Student: The target is a GNAT family acetyltransferase from unclassified Hyphomicrobiales: MSRDNLDIVPIRGSLPEGFELLLAEARREGHEFLDRLHNGFGKGSEAYDGPREGAFAAFLGGRLSGVGSIAVDPYLGDPEIGRLRHVFVGEAARRKGIAEALVTTCLERGRGFALIRLRTRNPDAARLYERLGFTPVALEGTTHVYRPSAAPVGGG

The starting design is a 90-residue minibinder: NRRRYRELAAERREILRQQAEVVAAVARLFRANGGRSPWSEPDDDQPEDSPAGPLSLALDYRGARLAIRLTAVEKAMYELAEEERRRRGQ

Predicted structure:
């Protein structure tokens, strides 16, 4: 049916059917981060078994259309710091709010982190993250941070 | 309490100054690394042999900790302002 329902669900047990097609799309676009998710799912930094962690799949009309994840930052070893990783939406499913829904779901899961960070060189992704409350920073392993406990913006 | 708010504001200014120092150090490291990022993602499992890598990670971590402290200070300032507003509204 052409009208498609969007479902964001946790990935449990194994990567969902169709993941290899998304992986192939990401590779064609020059992205290697889905290889890390593919090869490591369920182990180490890709276990997603902490209360603030999760990997999520987006299904559009029952078809796997995107993924995204949040975990304790694997590079820093500080459990108070989370990292948003592996956000990808297939080309045919773009511009339908799927990346926004995936990121929002990850941020909700990670609300207990003192800070969530990410790295992106994609200007479109950067604009999305900034709309969702990430702030740009001038670091090399981090381009944006999200402060879940930040005070509301306002006067005073 | 105006004294506590001023103390928090001073701490905020110091955190911002230290964040600027981290940013400057990152820029110097980038230039010292031949104008290339010393960060080794997506190859973090097998990072390139670069003397800048561990320092880049340390700067990232210092930046993250400063952001956390900034959040705590800004939240405390917001909460103090909110409590004053509620007191005046009674």
């Amino acid at each position: 049916m052409s009208r498609d329902n969007l479902d964001i669900v946790p990935i449990r047990g194994s990567l969902p059917e169709g993941f290899e097609l998304l992986l192939a799309e990401a590779r064609r676009e020059g992205h290697e981060f889905l290889d890390r998710l593919h090869n490591g799912f369920g182990k180490g930094s890709e276990a997603y078994d902490g209360p603030r962690e999760g990997a999520f799949a987006a299904f559009l009309g029952g078809r796997l259309s995107g993924v995204g994840s949040i975990a304790v930052d694997p590079y820093l070893g500080d459990p108070e710091i989370g990292r948003l990783r592996h956000v990808f939406v297939g080309e045919a499913a773009r511009r339908k709010g799927i990346a926004e829904a995936l990121v929002t779901t990850c941020l909700e899961r990670g609300r207990g982190f003192a800070l969530i960070r990410l790295r992106t060189r994609n200007p479109d992704a950067a604009r999305l993250y900034e709309r969702l409350g990430f702030t740009p920073v001038a670091l090399e392993g981090t381009t944006h941070v999200y402060r879940p406990s930040a005070a509301p913006v306002g006067g005073g | 309490n105006r004294r506590r708010y001023r103390e928090l504001a001073a701490e905020r200014r110091e955190i911002l100054r230290q964040q600027a120092e981290v940013v400057a150090a990152v820029a110097r490291l980038f230039r010292a690394n031949g104008g290339r990022s010393p960060w080794s993602e997506p190859d973090d499992d097998q990072p390139e042999d670069s003397p800048a890598g561990p320092l880049s990670l340390a700067l990232d971590y210092r930046g993250a900790r400063l952001a956390i402290r900034l959040t705590a200070v800004e939240k405390a300032m917001y909460e103090l302002a909110e409590e004053e507003r509620r007191r005046r509204g009674q």

How does it sit?

Tutor: All structures and binding effects here are computed predictions, not measurements. The binder's first helix rests V23 and V26 against target residues 138 to 140, and the following loop lays W39 on target Y75, R119, E140 and G141. On the second helix, Y61, A67 and I68 cover a greasy target patch around L76, I81 and L115, while D60, R65 and E74 form salt bridges.

Student: Take binder mutation E74H. The glutamate pairs with target R147.

Tutor: It is predicted to be very harmful, and no reliable pose emerges. Histidine is shorter and mostly neutral, so it probably cannot replace that charge pair.

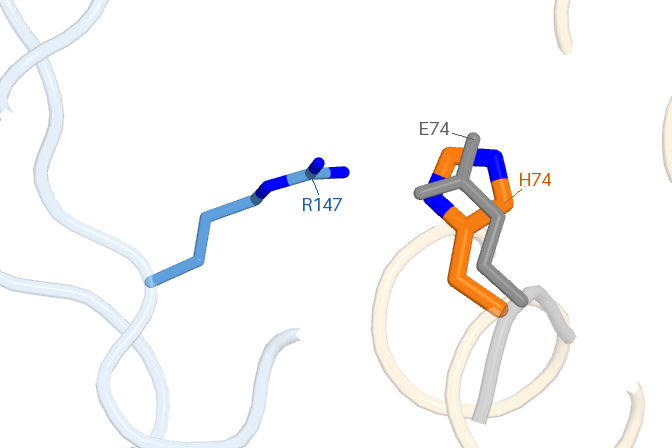
E74H beside target R147, with the old side chain gray, the new one orange and target residues blue. Only one of the repeated predictions is pictured each time, with dashes for its possible hydrogen bonds; some don't hold up in repeat predictions, and the text doesn't count them.

Student: What about D60Y? The aspartate bridges to target R117 and hydrogen-bonds to the backbone of G141.

Tutor: The variant underperforms badly in silico. Tyrosine touches target L76, I81, L115, L139 and T142, but the salt bridge goes, the pose shifts and the first helix loses contacts. Added bulk seems a poor trade for a well-placed charge.

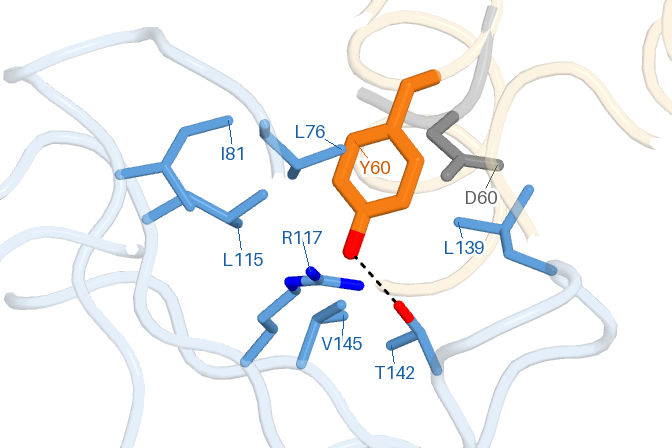
D60Y with target L76, I81, L115, R117, L139, T142 and V145.

Student: And A67P, where alanine lies against target L115?

Tutor: That is predicted to be severely harmful, leaving no trustworthy pose. Proline lacks the backbone hydrogen a helix needs, so it may distort this one at the interface.

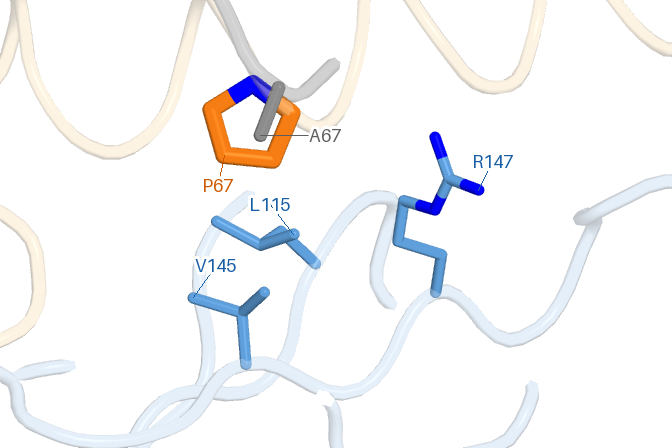
A67P near target L115, V145 and R147.

Student: How about W39I/A64W/A67V? W39 spans target Y75, R119, E140 and G141, A64 grazes L76, I81 and L115, and A67 meets L115.

Tutor: It underperforms by a wide margin in silico, and its placement is uncertain. Larger residues may crowd the helix face, or the loop may miss its tryptophan; the three effects cannot be separated.

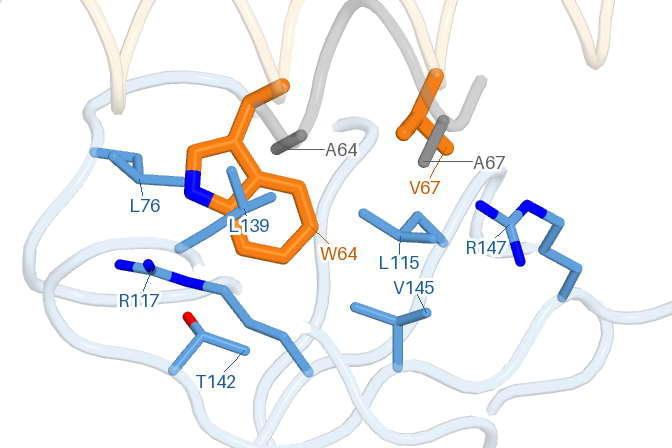
A64W and A67V near target L76, L115, R117 and L139.

Student: Consider W39F/R65K/I68Y. Besides replacing that tryptophan, it changes R65, paired with target D78, and I68, nestled against target I81, A114 and L115.

Tutor: The combination is predicted to be very harmful. The pose moves, F39 keeps only target E140 and G141, K65 loses the salt bridge, and Y68 keeps only L115. All three contacts thin out, so any could contribute.

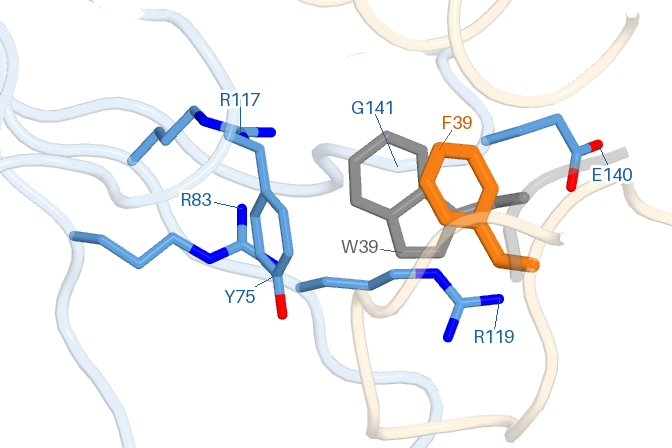
W39F with target Y75, R119, E140 and G141.

Student: What of D44N/D60F/T71V? D44 has no stable partner, D60 holds target R117 and G141, and T71 touches target S149.

Tutor: This one underperforms in silico. N44 brushes target F33 and R36, V71 meets T135, and F60 makes broad packing contacts without the salt bridge. The pose shifts, pulling W39 off target Y75 and R119. That resembles D60Y and suggests the ring is a problem, though the other mutations may matter.

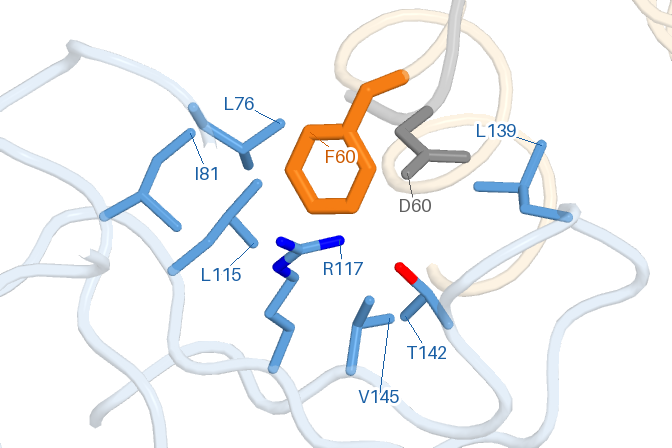
D60F with target L76, I81, R117, L139, T142 and V145.

Student: And Q46P? This loop glutamine makes no lasting contact.

Tutor: It outperforms the starting design in silico and becomes the incumbent. P46 settles against target Y75, while binder D44 gains salt bridges to target R83 and R85 and a backbone hydrogen bond to Y75. Proline often stacks well on aromatic rings, and its rigidity may hold the loop where D44 can reach those arginines.

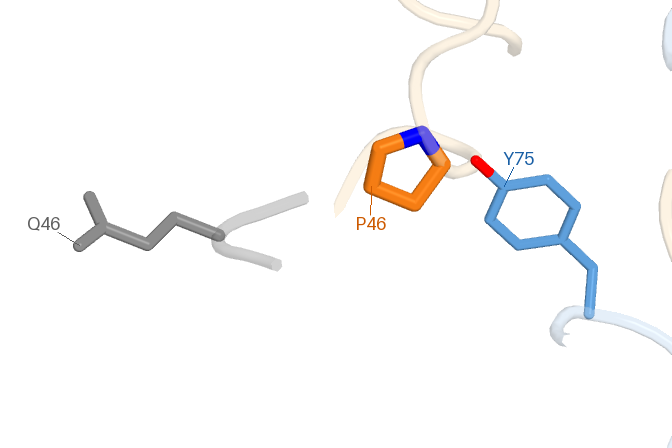
Q46P beside target Y75.

Student: On that background, what does L57E/D60E/A64L do? L57 lies on target Y75 and L76, D60 binds R117, G141 and T142, and A64 skims the greasy patch.

Tutor: It is predicted to be harmful, so the incumbent stays. E57 takes over the bridge to target R117, E60 hydrogen-bonds along E140 to T142, and L64 presses on L115 and R117. Losing the leucine's packing or crowding position 64 might outweigh those gains.

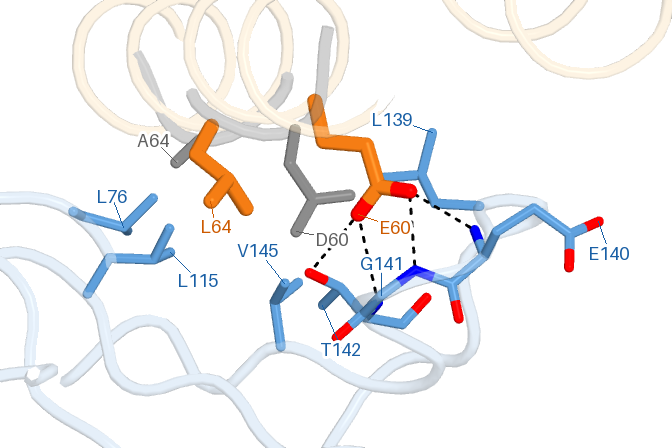
D60E and A64L with target L76, L115 and L139 through T142.

Student: What about E41R/P54A/D60E? E41 bridges to target R119 and R121, P54 has no regular contact, and D60 again has R117, G141 and T142.

Tutor: The set is predicted to be helpful, and all three mutations join Q46P in the new incumbent. R41 pairs with target E32, and its backbone bonds to R119. E60 keeps R117 and adds a hydrogen bond to the target's E140 backbone, while A54 stays clear. Binder W39 gains backbone bonds to target R119 and R121, and D43 bonds to target H31. The loop seems better seated, but no single mutation can take the credit. Since D60E appears in both a losing and a winning set, its companions evidently matter.

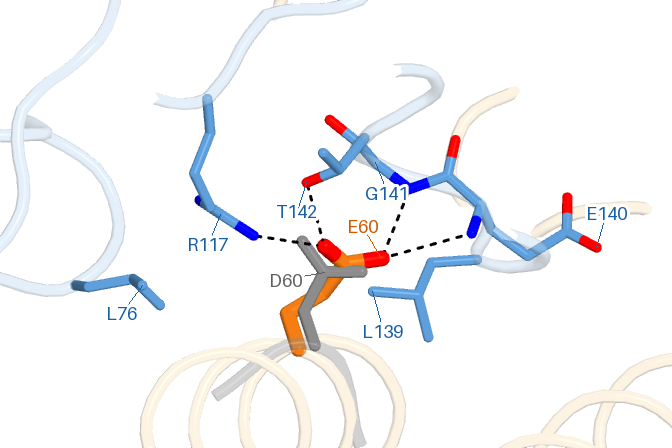
D60E with target R117 and L139 through T142.

Student: Then E82V, at a helix position with no steady partner?

Tutor: It is predicted to be harmless but no improvement, and is not kept. Valine finds no partner either, which likely explains the tie.

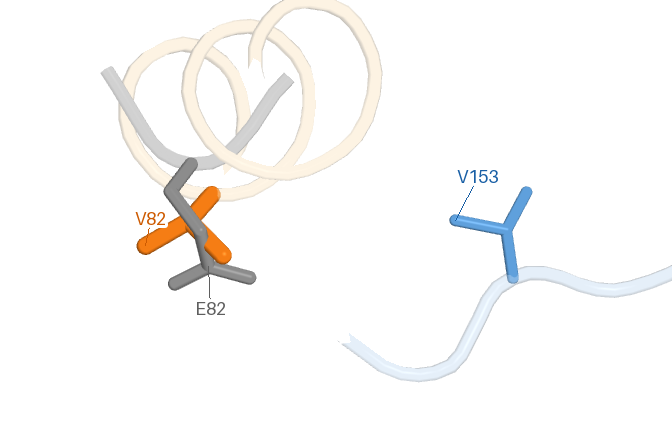
E82V and target V153.

Student: How does D43Q fare? The aspartate touches target H31 and F33 and hydrogen-bonds to H31, E32 and R119.

Tutor: It runs level with the incumbent in silico and is set aside. Glutamine leans on target E32 and retains the backbone bond to R119, but loses the others. The contacts don't explain why that costs so little.

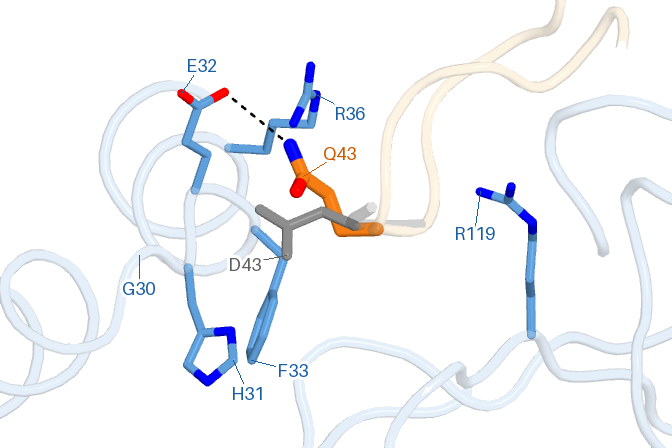
D43Q with target G30 through F33, R36 and R119.

Student: And F30R? The phenylalanine only just reaches target E140.

Tutor: The predicted effect is neutral, so the incumbent stands. R30 bridges to target E140, but binder R41 loses its bridge to target E32. Perhaps the two changes cancel.

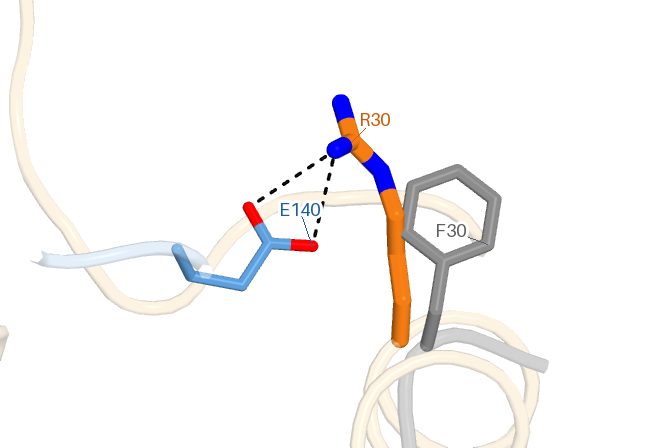
F30R beside target E140.

Student: What happens with I68T, given the isoleucine's contacts with target I81, A114 and L115?

Tutor: It underperforms in silico. Of those three, the smaller, more polar threonine keeps only A114. Tyrosine also covered less of the patch, so isoleucine's shape and greasiness probably both count.

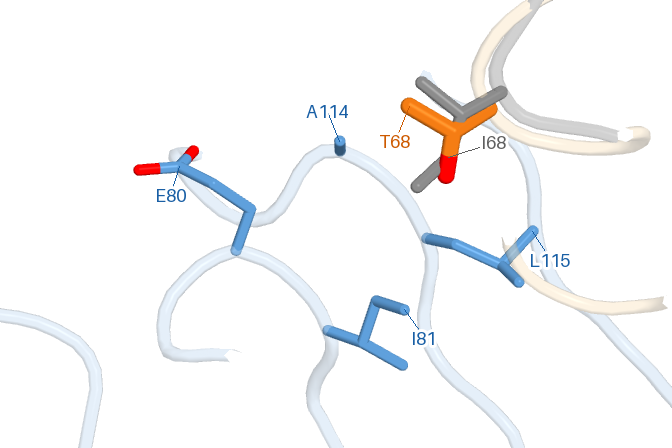
I68T with target E80, I81, A114 and L115.

Student: And E79A, where the glutamate has no consistent contact?

Tutor: It is predicted to be harmless, with no gain, and is not adopted. Alanine also stays off the target, so the position seems to contribute little.

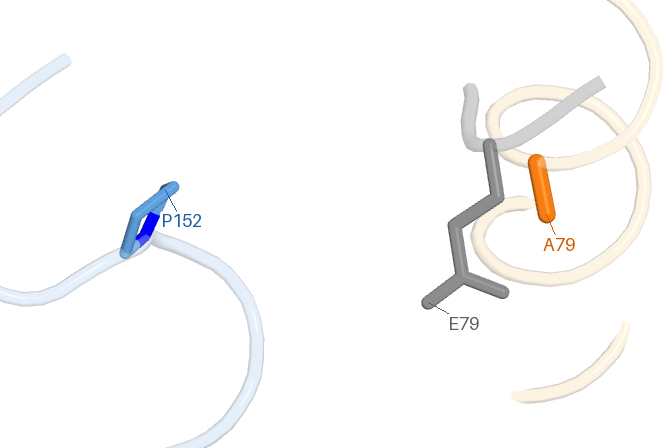
E79A and target P152.

Student: What about W39Q/D43N/E74R? W39 and D43 have the loop contacts we discussed, and E74 pairs with target R147.

Tutor: The variant underperforms heavily in silico. Q39 loses target Y75 and both backbone bonds, N43 touches only F33, and R74 has no stable partner. Putting a positive charge opposite R147 is a plausible cause, consistent with E74H, but the loop losses could also contribute.

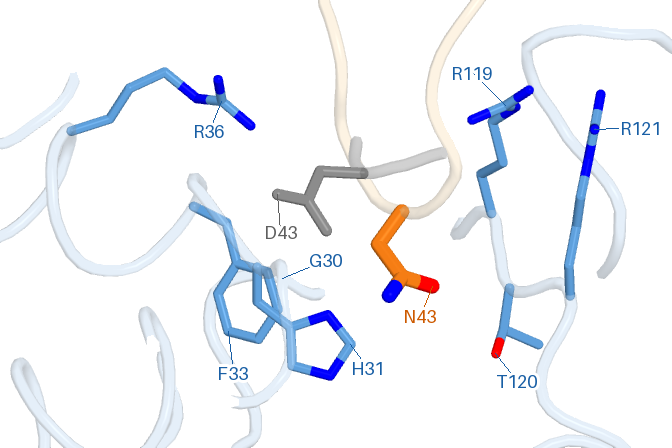
D43N with target H31, F33, R36 and R119.

Student: So which design comes out best?

Tutor: The one carrying E41R/Q46P/P54A/D60E. It far outperforms the start in silico, with a confidently predicted interface: NRRRYRELAAERREILRQQAEVVAAVARLFRANGGRSPWSRPDDDPPEDSPAGALSLALEYRGARLAIRLTAVEKAMYELAEEERRRRGQ

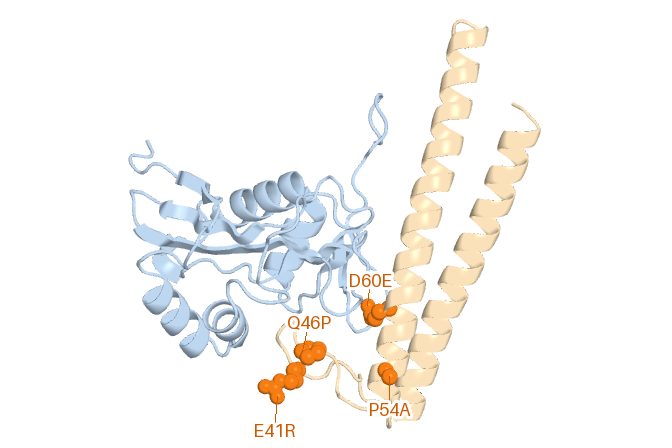
The final complex, with the target pale blue, the binder pale orange and side chains that differ from the start as orange spheres.

Student: What does this target want from a binder?

Tutor: The predictions favor acids facing its arginines: binder E60 at R117, E74 at R147, and D44 at R83 and R85. They favor nonpolar cover for its patch around L76, I81 and L115, supplied by binder Y61, a small A67 and I68, with R65 pairing with target D78 and E80 alongside. In the binder's loop, they favor P46 against target Y75, and the best design has R41 facing target E32. W39 looks worth keeping, although it was only replaced alongside other mutations.

They argue against aromatic rings at binder position 60, proline at 67, a polar substitute at 68 and removing the acid at 74, and suggest caution with bulk at 64. Positions 30, 43, 79 and 82 each tolerate the single mutation tested alone there, with no predicted gain.